Client: The target is an ESAT-6-like protein from Streptomyces: MSDIDRGAKLEKLQKLYEAFQKKETEVRDLIHLLDGQANDSHGFWKGPGADRFRDEWREFKPQMNRLADSLGDAHKSAKNSHDRIEQATAR

The starting design is an 88-residue minibinder: MESGWEKAEKVLKELAKEDGLIVEFKTDKNGNRWLAITREDDKSLYVFIRIDKKGKSKVEIEEMSSNEELSDEEILKIIEEIEKKEEQ

In silico complex, binder last:
């Protein structure tokens, strides 16, 4: 791998792992927001519409958590790939 | 009714698009869910993520020979190749 190709690959990997971490944070922030809304409505909002919202969130939340976890794993993997190439370059 | 996964997929695709990422979702023959992610402005790297229900996701970073968005068929083919390599 040439110095030019290596440098270009490092930049691409860095942009990706930064984006993965940013998206993980955004997904977790959204989960936290919606979870707070579901919990806050518990004492005052009752009836079929309230129950439907809380039921739908109960199904949706674990899927969003899995996506956030996967983005975190992707961040770590892309960063590890970046660091391995960078270490090889420094040698 | 739209599943929790389909809703989550829509949310991630929209959030990613805001930062110039293309995200595609696929289900493999075994029922595993995958993400295929690349940059809109440079598709020379694709990241394939198998979403694990109970453990660590599998992540593969692939260099592309072209800078064109992969078709659904091409994504599924690469997923199959990743899974065959893992079996060895």
């Amino acid at each position: 791998m040439s110095d030019i190709d290596r440098g270009a690959k490092l930049e691409k990997l860095q942009k990706l792992y930064e984006a993965f971490q940013k998206k993980e944070t955004e997904v977790r922030d959204l989960i936290h927001l919606l979870d707070g809304q579901a919990n806050d409505s518990h004492g005052f909002w009752k009836g079929p519409g309230a129950d439907r919202f809380r039921d739908e969130w109960r199904e949706f939340k674990p899927q969003m958590n899995r996506l956030a976890d996967s983005l975190g794993d992707a961040h770590k993997s892309a960063k590890n790939s970046h660091d391995r190439i960078e270490q090889a370059t420094a040698r | 009714m739209e599943s929790g996964w389909e809703k989550a997929e829509k949310v991630l695709k929209e959030l990613a698009k805001e930062d110039g990422l293309i995200v595609e979702f696929k289900t493999d023959k075994n029922g595993n869910r995958w993400l295929a992610i690349t940059r809109e402005d440079d598709k020379s790297l694709y990241v394939f993520i198998r979403i694990d229900k109970k453990g660590k996701s599998k992540v593969e970073i692939e260099e592309m020979s072209s800078n064109e968005e992969l078709s659904d068929e091409e994504i599924l083919k690469i997923i199959e190749e990743i899974e065959k390599k893992e079996e060895q």

How does it sit?

Consultant: Its first helix and its strands lie against the target's helices. Binder W5, A8, V11 and L12 cover the patch formed by target F60, Q63, M64 and L67, while the strands meet target L13, L16, F20 and A74. Binder D19, D42 and E63 form salt bridges with target lysines. All structures and outcomes here are predictions, untested by experiment.

Client: Does the binder replacement I61P damage the interface?

Consultant: Yes, binding likely suffers greatly compared with the starting design, our initial reference. Binder I61, in the fourth strand, rests against target L13 and A78. Proline yields no reliable bound arrangement, perhaps because it distorts the strand and removes that packing.

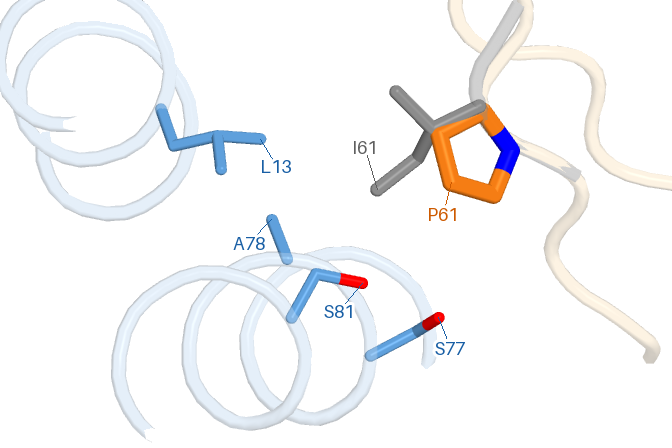
I61P laid onto the earlier design's pose, with the old side chain gray, the new one orange, and target L13, S77, A78 and S81 blue. Each close-up shows one of several predicted models, with close polar atoms joined by dashes; the description keeps to bonds found in a majority of the models.

Client: Judge the I61S variant: does binding drop?

Consultant: Yes, predicted binding drops sharply, and the binder cannot be placed with confidence. Serine is probably too small and polar to replace isoleucine against target L13 and A78.

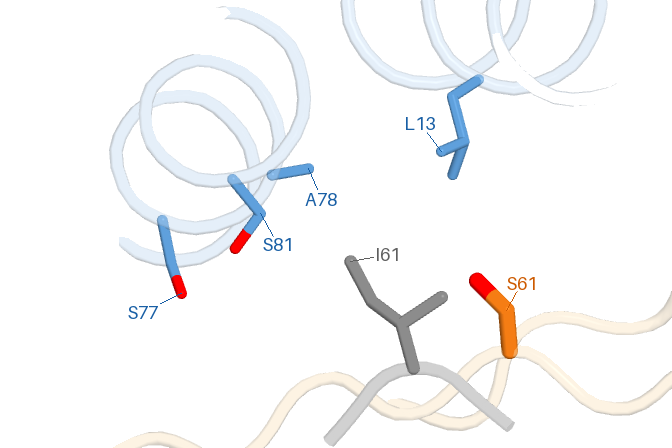
I61S beside target L13, S77, A78 and S81.

Client: Does L15Q leave the target bound more firmly than the reference does?

Consultant: No, less firmly in the prediction. This first-helix position keeps its backbone hydrogen bond to target K23, but contacts shift: binder L12 gains target V27, while binder K7 loses target F60. Glutamine may seat the helix differently.

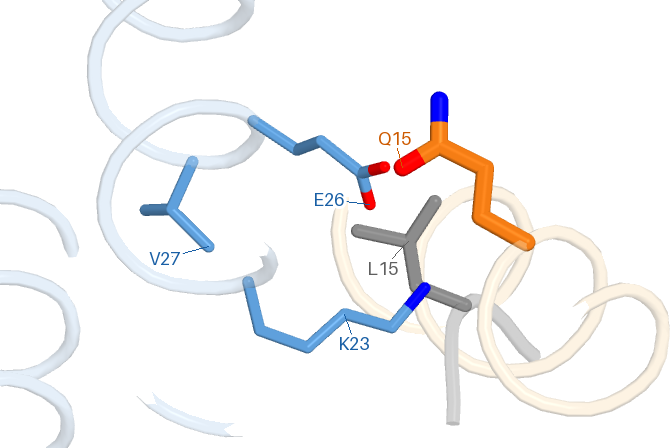
L15Q beside target K23, E26 and V27.

Client: Describe how the L45H variant binds.

Consultant: It is predicted to bind far more weakly than the reference. Binder L45, in the third strand, nestles against target K12, L13 and L16. Histidine gives no dependable placement, suggesting that a polar ring fits this largely greasy patch poorly.

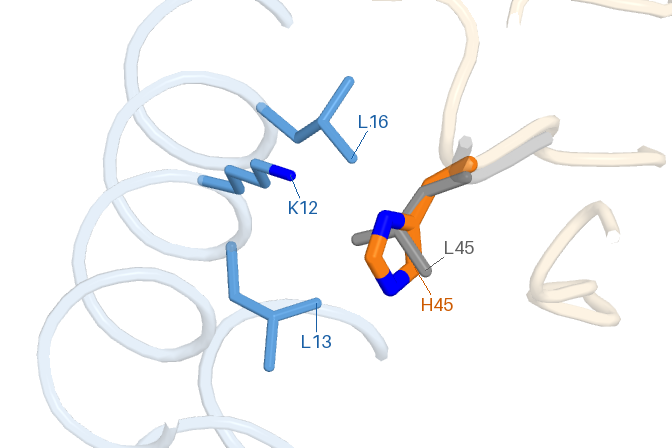
L45H beside target K12, L13 and L16.

Client: What would you expect from I61F?

Consultant: Expect weaker binding. Phenylalanine keeps target L13 and A78 and adds S77, but binder R39, D42 and L45 lose packing against target L16, K12 and L13, respectively. The larger ring may lift the neighbouring strands away.

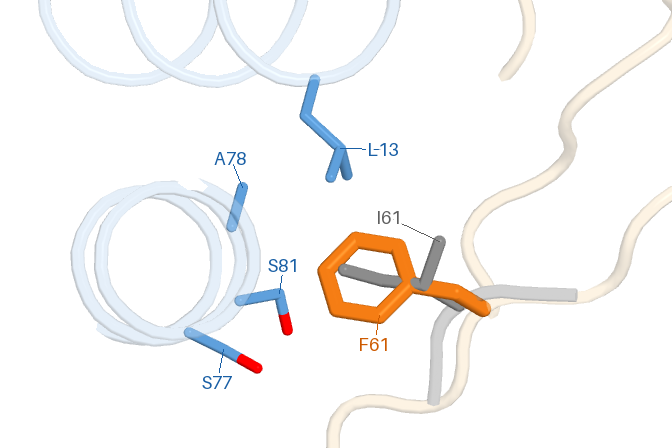
I61F beside target L13, S77, A78 and S81.

Client: Does L15A damage the interface?

Consultant: Yes, binding likely suffers badly, and no convincing complex emerges. Alanine could still make a backbone hydrogen bond to target K23, so leucine's hydrophobic bulk probably matters, perhaps by supporting the binder's helix.

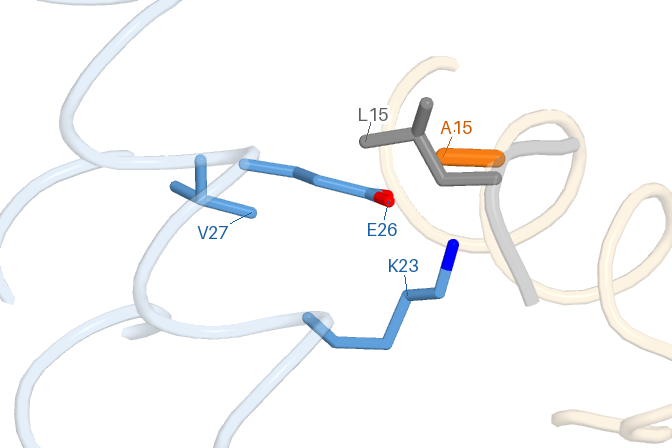
L15A beside target K23, E26 and V27.

Client: Judge S57D: does binding drop?

Consultant: Yes, computed binding drops steeply. Binder S57, in a loop, hydrogen-bonds to target S70 and has a backbone hydrogen bond with target D73. Aspartate leaves the binder's placement uncertain, plausibly because D73 repels its negative charge.

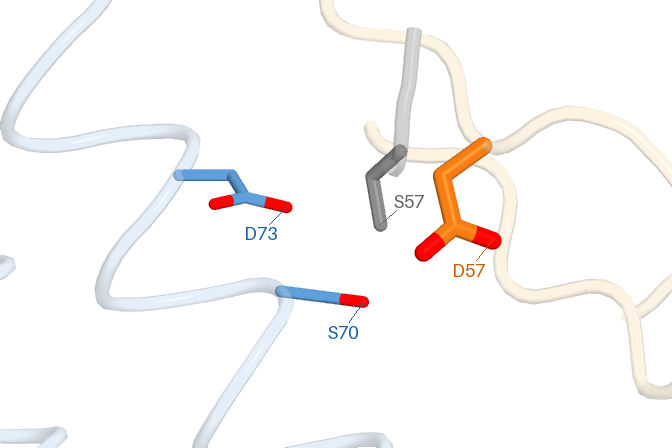
S57D beside target S70 and D73.

Client: Does A16Y leave the target bound more firmly?

Consultant: No, far less firmly, as modelled. Binder A16, in the first helix, only grazes target K23. With tyrosine there is no trustworthy bound structure; there may be too little room for a large side chain.

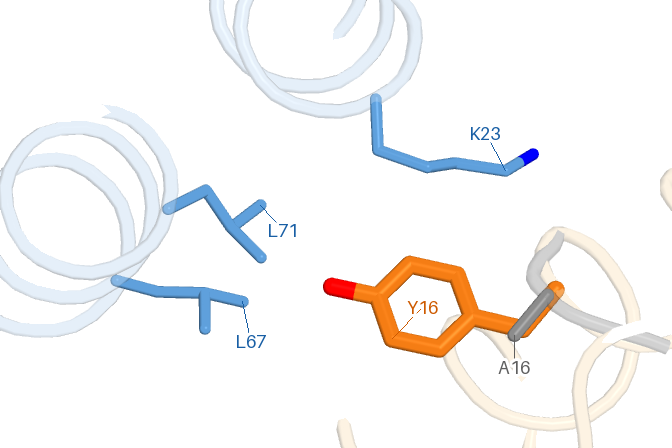
A16Y beside target K23, L67 and L71.

Client: Describe how V59T compares with the reference.

Consultant: It is predicted to bind much more weakly. Binder V59, in the fourth strand, lies against target D73, A74 and S77. Threonine has nearly the same shape yet gives no reliable placement, which suggests its hydroxyl is costly to bury.

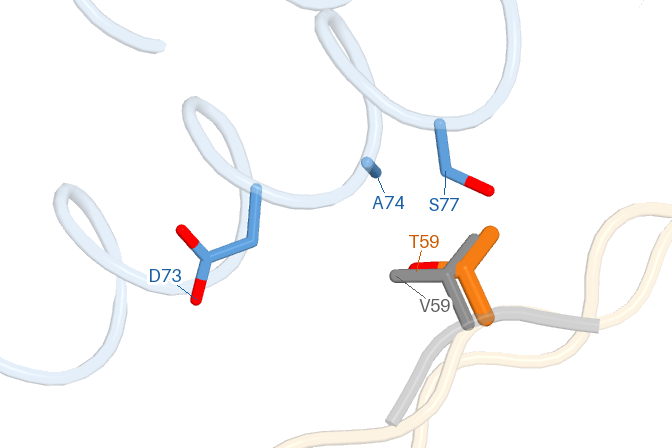
V59T beside target D73, A74 and S77.

Client: What would you expect if R39L were applied?

Consultant: Expect stronger binding, probably. Binder R39, in the second strand, touches target K15 and L16 but puts a positive charge near that lysine. Leucine keeps both contacts, presumably without the repulsion. Binder L12 also gains target L71, and binder S57 adds a hydrogen bond to target D73, though binder M1 leaves target E56. This variant becomes the reference.

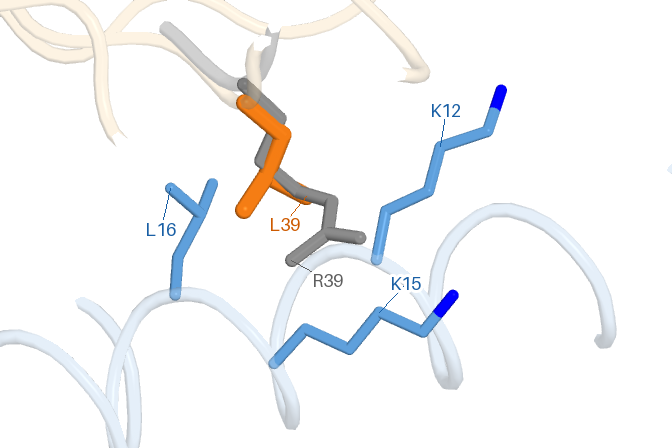
R39L beside target K12, K15 and L16.

Client: Does adding A8L damage the interface?

Consultant: Yes, binding likely suffers. Binder A8, in the first helix, tucks against target F60, Q63 and M64. Leucine trades target Q63 for L67, while binder K7 and V11 lose target F60, and V11 also loses target M64. The extra bulk seems to wedge the helices apart.

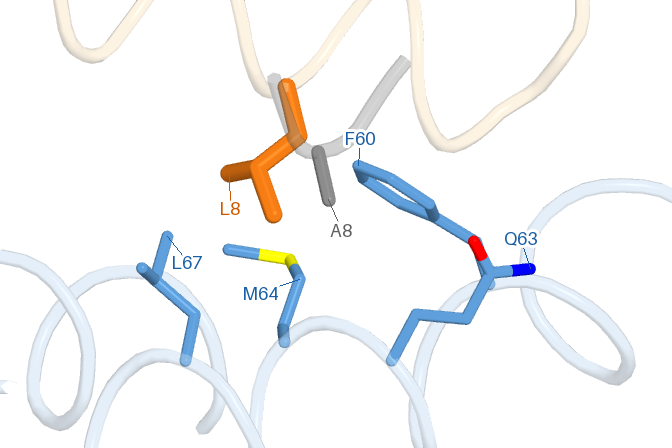
A8L beside target F60, Q63, M64 and L67.

Client: Judge V59S: does binding drop?

Consultant: Yes, it is predicted to drop. Serine swaps valine's packing for a hydrogen bond to target S77, and binder S57 loses contacts with target S70 and D73. A nonpolar side chain appears preferable, though the contacts don't explain why threonine's penalty is larger.

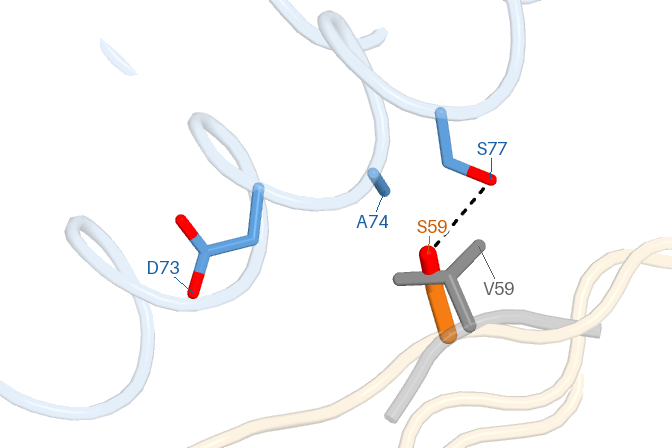
V59S beside target D73, A74 and S77.

Client: Does V11L hold the target more firmly than the reference does?

Consultant: No, less firmly in the model. In the reference, binder V11 meets target F60 and M64 from the first helix. Leucine keeps target M64 but exchanges F60 for L30, so the shorter valine may fit better beside the aromatic ring.

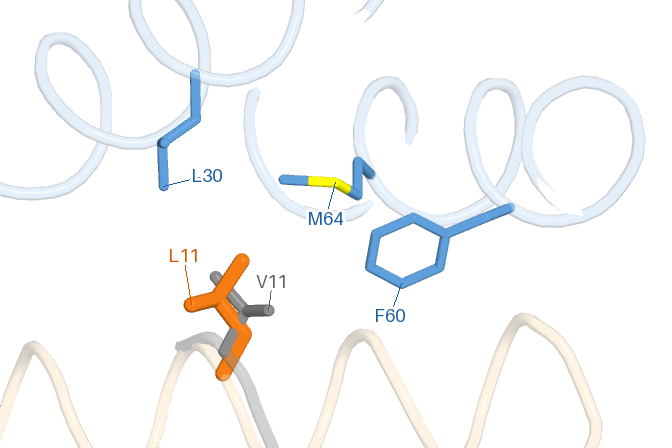
V11L beside target L30, F60 and M64.

Client: Describe how the I37V variant binds.

Consultant: It is predicted to bind more tightly than the reference. This second-strand position touches target F20 with either side chain, but with valine, binder I49 reaches F20 too. Trimming one carbon may let the strands settle around the ring. The reference now carries R39L and I37V.

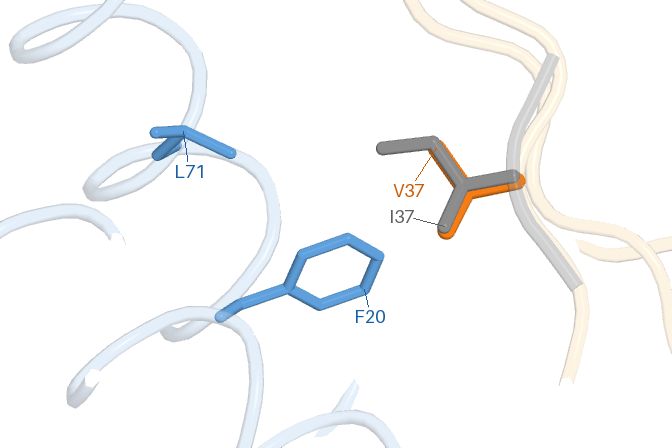
I37V beside target F20 and L71.

Client: What would you expect from T27K?

Consultant: Expect roughly unchanged binding. Neither threonine nor lysine at this first-strand position makes lasting contact with the target, which probably explains the indifference. The replacement is not kept.

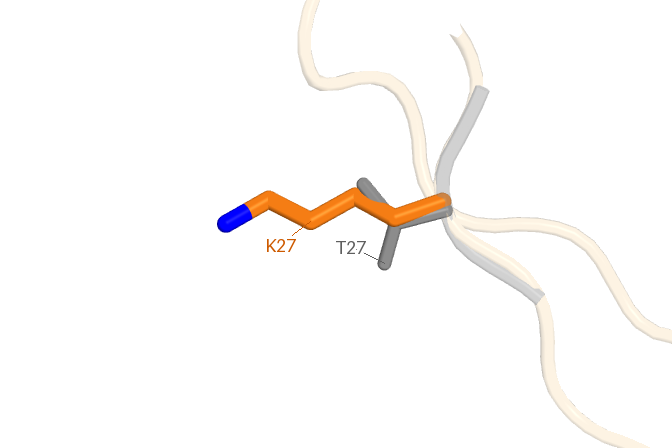
T27K, with no target residue close enough to be drawn.

Client: Does A16Q damage the interface?

Consultant: Yes, binding likely suffers severely. Glutamine, like alanine, only brushes target K23, but binder A8 loses target F60 and M64, and binder L12 loses target L71. As with tyrosine, added bulk may displace the helix.

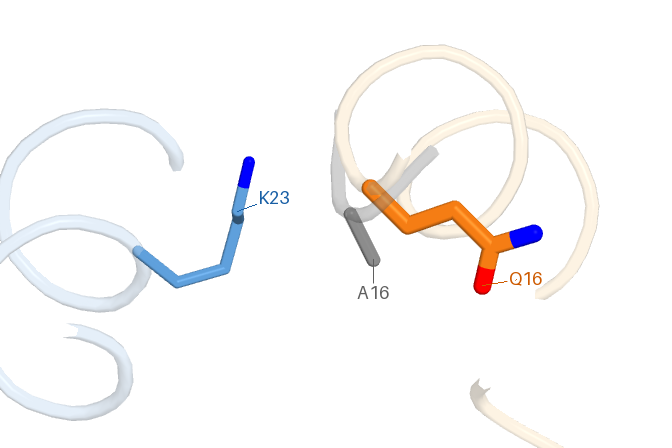
A16Q beside target K23.

Client: Which design is best overall?

Consultant: The one combining R39L and I37V. It is predicted to bind far better than the start, with a confidently modelled interface: MESGWEKAEKVLKELAKEDGLIVEFKTDKNGNRWLAVTLEDDKSLYVFIRIDKKGKSKVEIEEMSSNEELSDEEILKIIEEIEKKEEQ

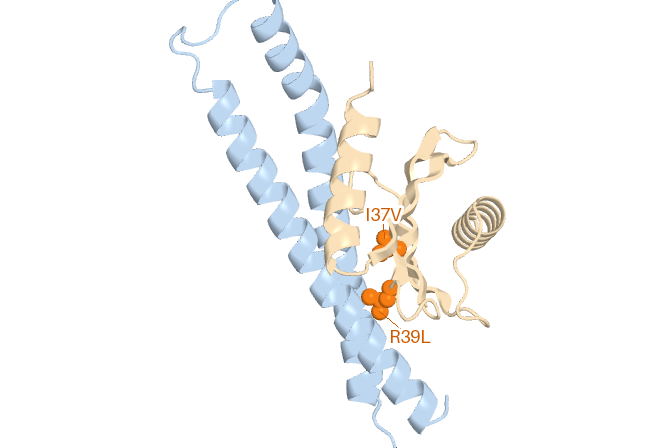
The final complex, with the target pale blue, the binder pale orange, and the changed side chains V37 and L39 as orange spheres.

Client: What does this target want from a binder?

Consultant: The predictions favor a closely fitted hydrophobic face. On the binder's strands, that means V37, V47 and I49 around target F20, leucines at 39 and 45 against target L16, V59 against target A74, and I61 against target L13 and A78. On the binder's helix, they favor small A8 and compact V11 against target F60 and M64, with leucine at 15 and alanine at 16.

Among polar contacts, they favor serine over aspartate at binder 57, beside target S70 and D73. Salt bridges from binder D19, D42 and E63 to target lysines persist, as does the packing of binder W5 and L12 against target L67, though no variant probes these residues.

The predictions argue against extra bulk at binder 8, 11, 16 or 61, polar replacements at 15, 45, 59 or 61, alanine at 15 and proline at 61. They also disfavor placing like charges next to target K15 or D73.